Biochemist: The target is a clostridial MmcQ/YjbR family DNA-binding protein: MNRQNVIEYIKGEFGVSEEHLWMSYPDYIVFRNGRNKKWFAVVMDVEKQKLGLNGTDRVDVINLKCDPMFIGSLRLNNGYLPAYHMSKDKWISVLLDGTVPENEIKDLIHFSYELIDKKR

The starting nanobody, numbered sequentially, is: QVQLVESGGGSVQAGGSLRLSCAASGVTDSINLMGWFRQAPGKQREFVAAIFVSTGRTYYADSVKGRFTITRDNAKNTMYLQMDSLKPEDTAVYYCNAFAVIAPGYGQQYWGQGTQVTVSS

A model of the two together, with the target as the first chain:
């Protein structure tokens, strides 16, 4: 599942629009729950070295909210990384380069949305 | 609505085995992710294992990797946790958890009531 596919999926599945909140990072996209305006997904292009990956090129990632205990297990697996720019105990970064199966990414997007939809 | 019922808990000597079951009923075709959590007395709840229904891929806490195996029987809508080489540190109430997508853009988490596992040295 790549950057464009995930954006289209989120817009169609949740009926939300992408928001560009940073002038210095025009390709960074935020998705909010339409009811409570809380963020549930952030799509970014990031230099691999800033993610602890080999190489000098950039890769697309999505940050998703996740159960803190589950994050620790996910991060042990290829395609899951400590959250970039967000709380590492509540968010996880997922590579959008095909490493993680498309259906897992979709399931985790729904999980993130449900987590922010609940009153903590 | 999804209801989850755990069973299979009990007492066992260290080095023994137990198999937990979590039977799901209701709108079970919408379940995308299932897992086990546990809570020992006076401690915070901790993640044990998870399975993605669509891919069958499994994830484990480091403390149980290689000893515990999560599986799911789609026909019975039942998830299992095979617990081998049990240690006293595994003593806890074990909770079944499921995440379901009931409609586009609408997901929900469900919890069972828990089943006690006690491991004696």
């Amino acid at each position: 599942m790549n950057r464009q596919n995930v954006i289209e999926y989120i817009k169609g599945e949740f009926g939300v629009s992408e928001e560009h909140l940073w002038m210095s990072y025009p390709d960074y996209i935020v998705f909010r729950n339409g009811r409570n305006k809380k963020w549930f997904a952030v799509v970014m292009d990031v230099e691999k070295q800033k993610l602890g990956l080999n190489g000098t090129d950039r890769v697309d990632v999505i940050n998703l909210k996740c159960d803190p205990m589950f994050i620790g297990s996910l991060r042990l697996n290829n395609g899951y990384l400590p959250a970039y720019h967000m709380s590492k105990d509540k968010w996880i970064s997922v590579l959008l380069d095909g490493t993680v199966p498309e259906n897992e990414i979709k399931d985790l997007i729904h999980f993130s949305y449900e987590l922010i939809d609940k009153k903590r | 609505q999804v209801q989850l019922v755990e069973s299979g808990g009990g007492s066992v000597q260290a080095g023994g085995s137990l198999r937990l079951s979590c039977a799901a009923s209701g709108v079970t075709d919408s379940i995308n992710l299932m897992g086990w959590f546990r809570q020992a007395p006076g401690k915070q709840r901790e993640f044990v294992a998870a399975i993605f229904v669509s891919t069958g891929r499994t994830y484990y806490a480091d403390s149980v990797k290689g000893r515990f195996t999560i599986t799911r029987d789609n026909a019975k809508n039942t998830m299992y946790l095979q617990m081998d080489s049990l240690k006293p540190e595994d003593t806890a109430v074990y909770y079944c958890n499921a995440f379901a997508v009931i409609a586009p853009g609408y997901g929900q988490q469900y919890w069972g009531q828990g089943t006690q596992v006690t491991v004696s040295s």

How does it sit?

Structural biologist: Against a largely helical, acidic surface. Its CDR2 covers target F70, E104 and D107, while CDR3 reaches H110, F111, E114 and E13. All structures and outcomes here are computed, not measured. Each step mutates the template, the best nanobody so far.

Biochemist: In CDR2, F52 rests against target F70, E104, D107 and L108, and S54 against N103. Does binding survive F52W with S54G intact?

Structural biologist: No, it is predicted to weaken, and no reliable pose emerges. Added bulk or a looser loop could be responsible.

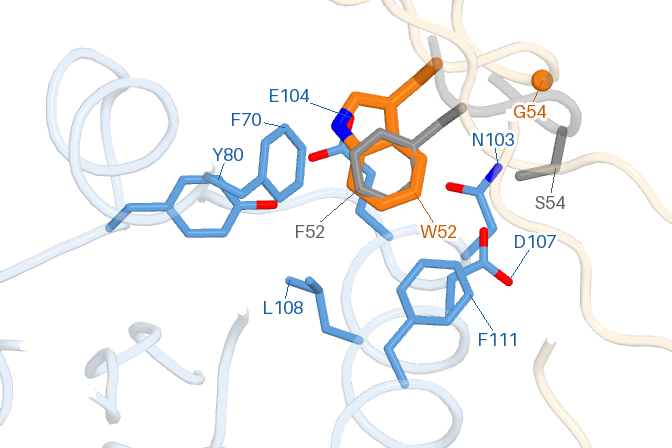
F52W and S54G near target F70, N103, E104, D107 and L108, with old side chains gray, new ones orange and target residues blue. In every panel, a dashed line is a polar contact in that particular model; the text counts only contacts that most of the models share.

Biochemist: Rate F52R alone, at that same site: helps, hurts, or neutral?

Structural biologist: It hurts in the model, leaving the pose uncertain. Despite the nearby acids, this partly hydrophobic spot probably prefers a ring to a charge.

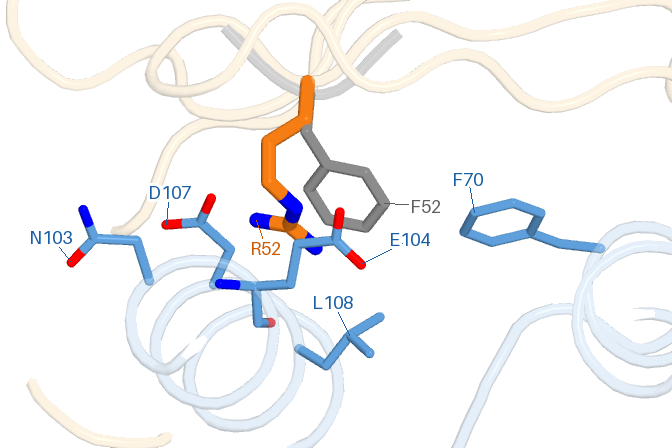
F52R overlaid on the template's pose, near target F70, E104, D107 and L108.

Biochemist: T55 hydrogen-bonds to target E104, and CDR3's F99 lies against H110, F111 and E114. How do F52D, T55D and F99I together change binding?

Structural biologist: They erode predicted binding, with no dependable pose. Two rings disappear and two acids face an acidic helix; either might matter.

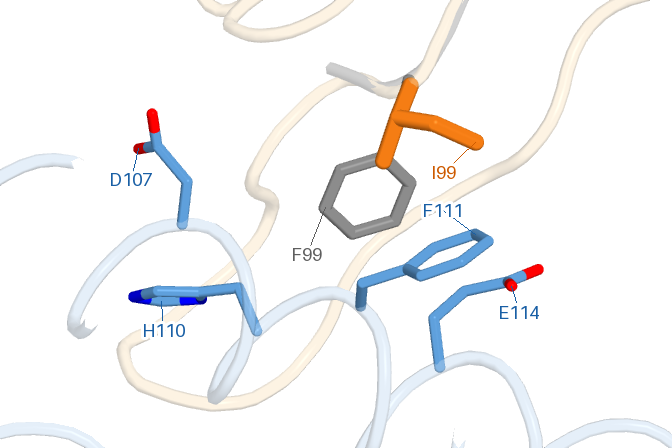
F99I overlaid on the template's pose, near target H110, F111 and E114.

Biochemist: CDR3's P104 grazes target E13. Does binding withstand P104E?

Structural biologist: No, it is expected to weaken. The pose is unresolved, but repulsion from E13 is plausible.

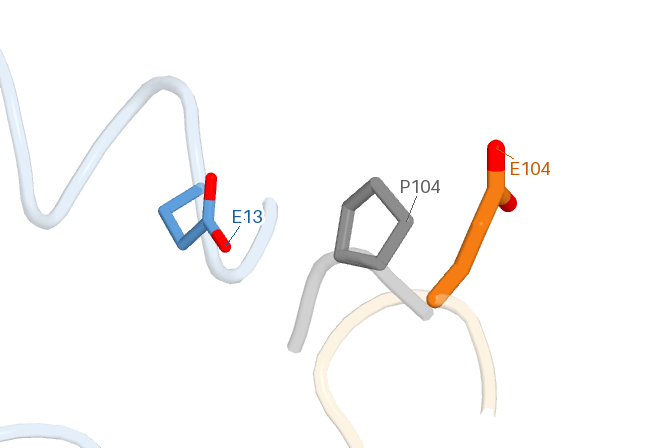
P104E overlaid on the template's pose, beside target E13.

Biochemist: Next door, G105 hydrogen-bonds to target E13, backbone to backbone. How do you rate G105E?

Structural biologist: It hurts, by prediction. Without a trustworthy pose, I can only suspect another acid too near E13.

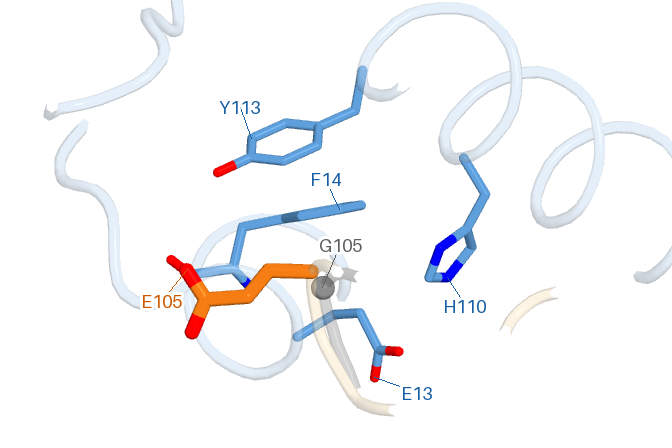
G105E near target E13, F14, H110 and Y113.

Biochemist: CDR2's A50 touches target F70, and CDR3's Q109 touches F111. What do A50L and Q109R do?

Structural biologist: They boost predicted binding and enter the template. R109 keeps the F111 contact and adds salt bridges to target D67 and E114. L50 only brushes F70, and F52 loses its contact there. The bridges look the likelier cause, though neither mutation is isolated.

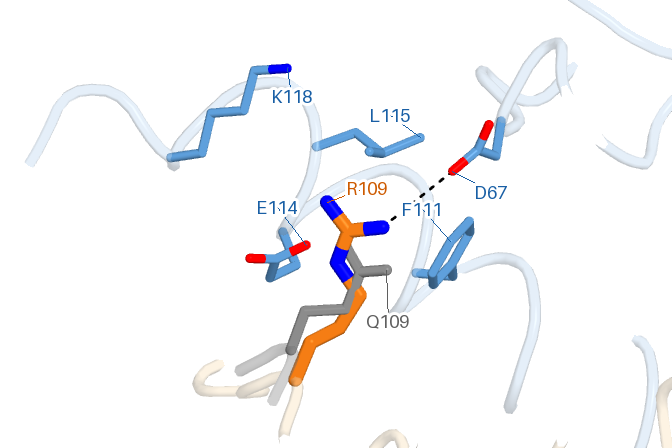
Q109R near target D67, F111 and E114.

Biochemist: R57 bridges to target E104 and touches P101, while V101 meets H110. Does binding survive R57E and V101D, combined with F52W and R109Q?

Structural biologist: No, the model has it weakening sharply, with no credible pose. Removing two salt-bridging arginines while adding two acids probably suits this surface poorly.

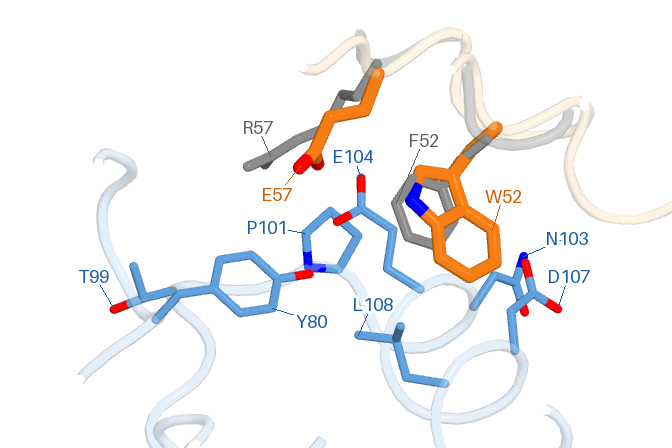
F52W and R57E overlaid on the template's pose, near target P101, E104, D107 and L108.

Biochemist: CDR1's L33 skims target D107. Y59 contacts L74, N77 and Y80 and hydrogen-bonds to E104. Rate L33V and Y59H together with L50Y, by target F70, and F99Q, by F111.

Structural biologist: They hurt badly in the prediction, and the pose is unreliable. Replacing the rings at 59 and 99 may cost packing, but the four effects are inseparable.

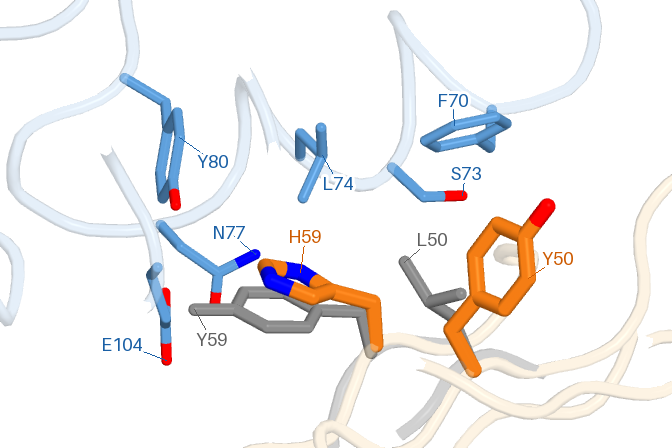
Y59H and L50Y overlaid on the template's pose, near target F70, L74, N77, Y80 and E104.

Biochemist: CDR1's N32 hydrogen-bonds to target D107. How does N32Y change things?

Structural biologist: It erodes modelled binding. No clear pose results; perhaps a rigid ring fits poorly against that aspartate.

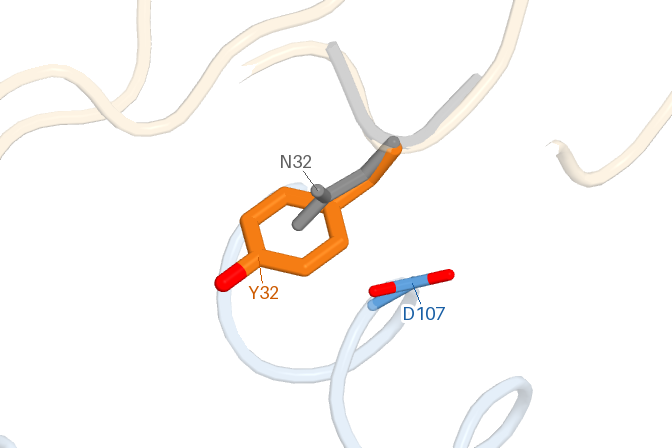
N32Y overlaid on the template's pose, beside target D107.

Biochemist: CDR3's G107 hardly touches target E114. Does binding come through G107N intact?

Structural biologist: No, predicted binding falls steeply and the pose becomes uncertain. So light a contact doesn't explain that; the loop may need glycine's small size or flexibility.

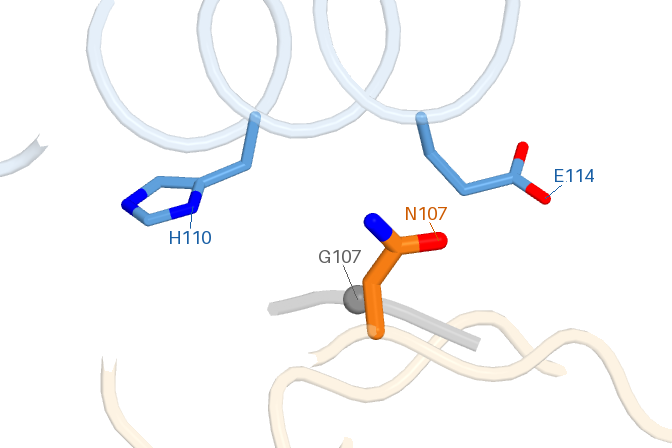
G107N overlaid on the template's pose, near target H110 and E114.

Biochemist: Back to P104, at the edge of target E13. Does P104R help, hurt, or neither?

Structural biologist: It helps in the model and is kept. The arginine forms a salt bridge with E13 and a hydrogen bond to target G12's backbone, while G105 gains another bond to E13. Since glutamate fared worse here, charge probably matters.

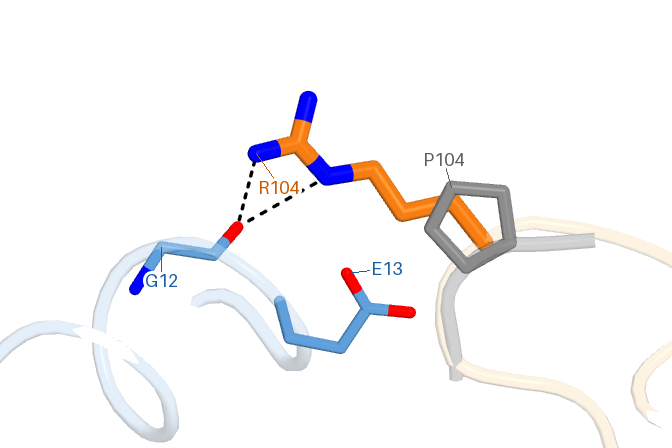
P104R beside target G12 and E13.

Biochemist: S54 touches target N103, Y59 spans L74, N77, Y80 and E104, and R109 meets D67 and F111. What is the effect of S54A, Y59T and R109D?

Structural biologist: They severely erode predicted binding, leaving no convincing pose. Shrinking Y59 and pointing an acid at target D67 are both suspects.

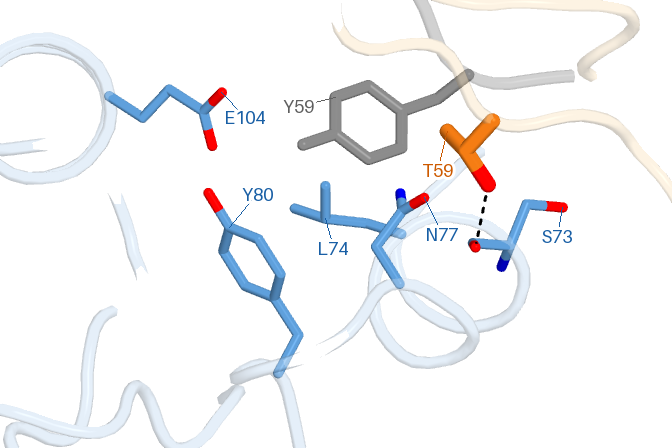
Y59T near target L74, N77, Y80 and E104.

Biochemist: L33 now leans on target D107. Does binding survive L33V alone?

Structural biologist: Yes, it is predicted to improve, so valine stays. It contacts both D107 and F111. However, T55's hydrogen bond, R104's salt bridge and R109's packing on F111 disappear, so the contacts don't clearly explain the gain.

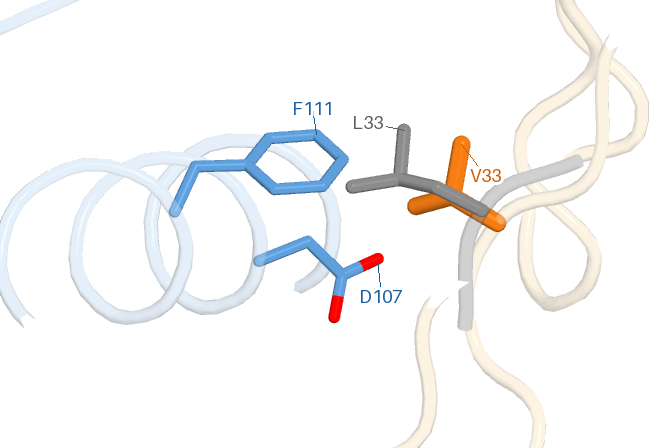
L33V near target D107 and F111.

Biochemist: N32 still hydrogen-bonds to target D107. Your rating for N32R?

Structural biologist: It helps, by prediction, and joins the template. The hydrogen bond goes but packing remains. Unlike tyrosine, arginine offers a flexible positive charge, which likely suits the aspartate.

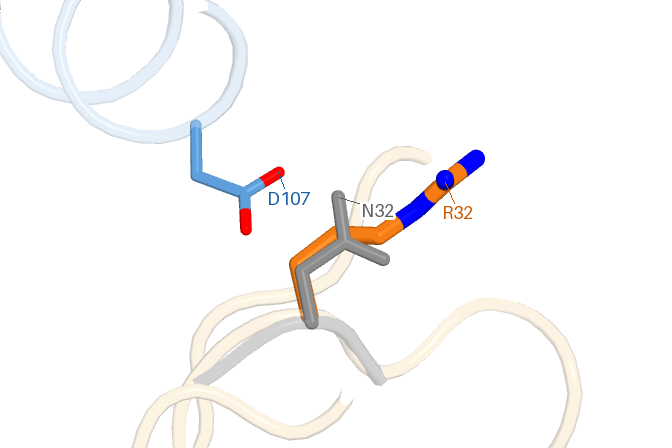
N32R beside target D107.

Biochemist: G105 holds target E13 through backbone hydrogen bonds. How does G105N affect binding?

Structural biologist: It leaves predicted binding about as is, so glycine remains. Asparagine trades those bonds for packing on target F14 and Y113, while R109 nears the like-charged target R120. A neutral side chain seems tolerated where glutamate is not.

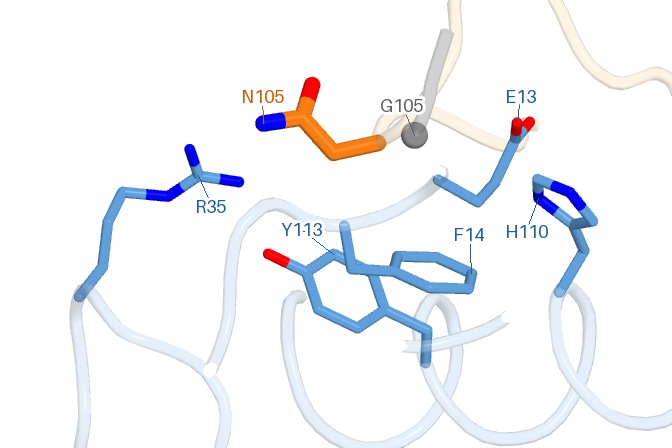
G105N near target E13, F14, H110 and Y113.

Biochemist: V33 now just grazes target D107, T55 touches P101, and CDR3's A103 has no steady partner. Does binding hold with V33L, T55V and A103R?

Structural biologist: Yes, it improves in the model, and all three carry forward. L33 presses on D107, V55 brushes P101, N103 and E104, and R103 finds no stable partner. S54 loses N103, and G105 loses its bonds to E13. These contacts hardly explain the gain, though extra positive charge might contribute.

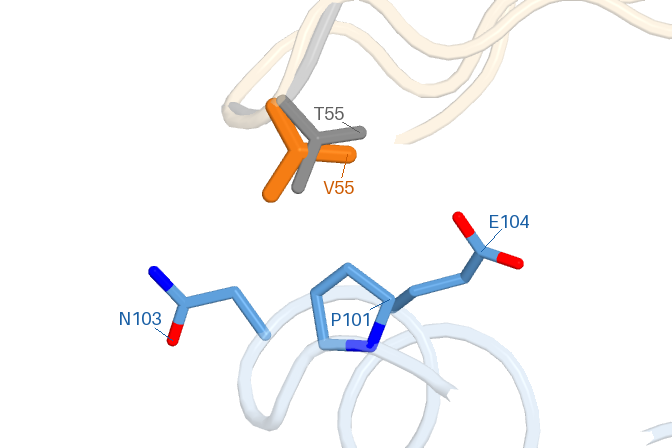
T55V near target P101, N103 and E104.

Biochemist: In CDR3, V101 touches target H110, R104 pairs with E13 and G12, Y106 skims K118, and Q108 skims E114. Rate V101L, R104P, Y106S and Q108E.

Structural biologist: Together they help predicted binding and become the template. L101 keeps H110, the restored proline nestles against E13, F14, H110 and Y113, S106 grazes E114, and E108 bridges to K118. S54 gains a hydrogen bond to target D107 and G105 one to E114, though F47 loses M69. The loop appears to reseat, which may be why proline now serves well.

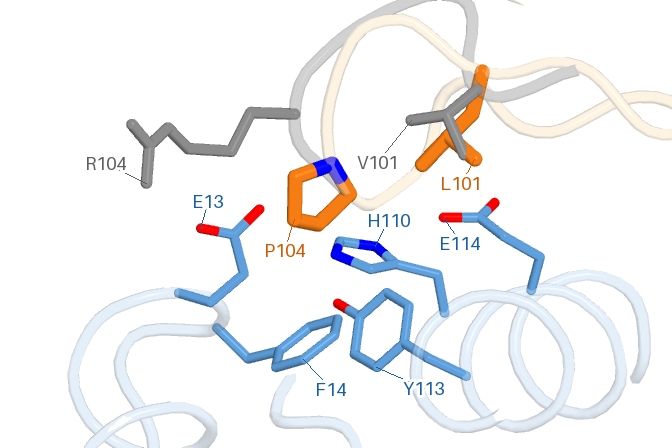
R104P and V101L near target E13, F14, H110 and Y113, with the earlier binder overlaid on the new pose.

Biochemist: F52 lies against target E104, D107 and L108, and F99 against H110, F111 and E114. What do F52W and F99Y do?

Structural biologist: They greatly erode predicted binding. W52 keeps its partners and adds F111, but Y99 retains only F111. L33 and framework F37 gain target F70, and R57 packs against E104, yet L33 and S54 lose D107, and P104 loses F14. The larger rings may shift the interface, though neither can be blamed alone.

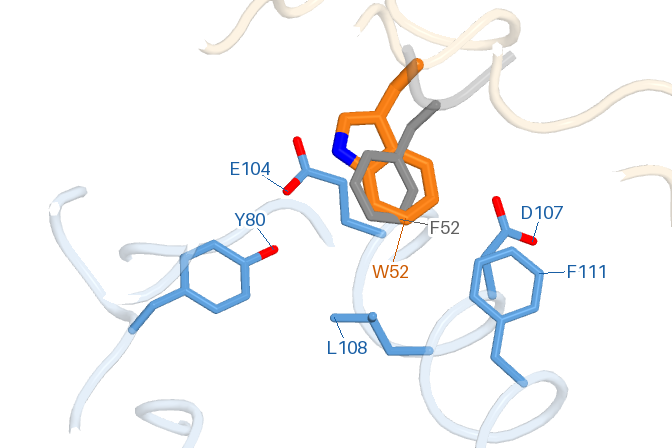
F52W near target E104, D107, L108 and F111.

Biochemist: Which design is best overall?

Structural biologist: The template from the four CDR3 mutations, predicted to bind far better than the start, with a confident interface. It carries N32R, A50L, T55V, V101L, A103R, Y106S, Q108E and Q109R: QVQLVESGGGSVQAGGSLRLSCAASGVTDSIRLMGWFRQAPGKQREFVALIFVSVGRTYYADSVKGRFTITRDNAKNTMYLQMDSLKPEDTAVYYCNAFALIRPGSGERYWGQGTQVTVSS

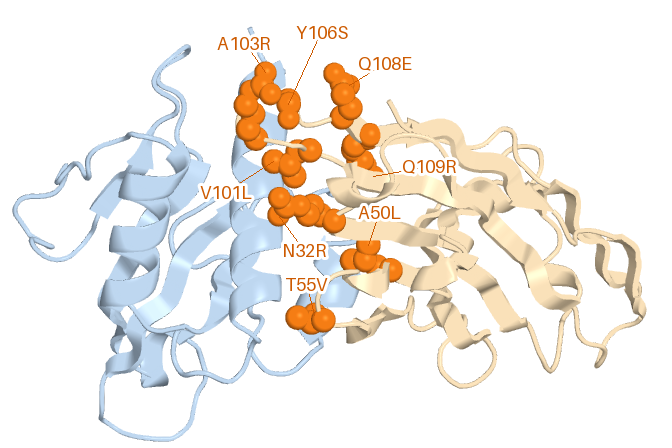
The final complex, with the target pale blue, the binder pale orange and side chains differing from the start as orange spheres.

Biochemist: So what does this target want?

Structural biologist: The predictions favor arginines facing its acids: binder R32, R57 and R109 pair with target D107, E104 and D67. They favor rings for packing, with F52 on target L108, Y59 on L74, N77 and Y80, and F99 on H110 and F111. Framework F37, R45 and F47, along with L50, cover target M69 and F70. In CDR3, L101 and P104 sit against target H110, and the backbones of G105 and G107 bond to E114.

They disfavor acids near target acids, although binder E108 fits opposite the basic K118. Avoid tyrosine at 32, arginine at 52 and asparagine at 107. Every design replacing F52, Y59 or F99 fares worse in the models, though the evidence for the last two comes only from combined mutations.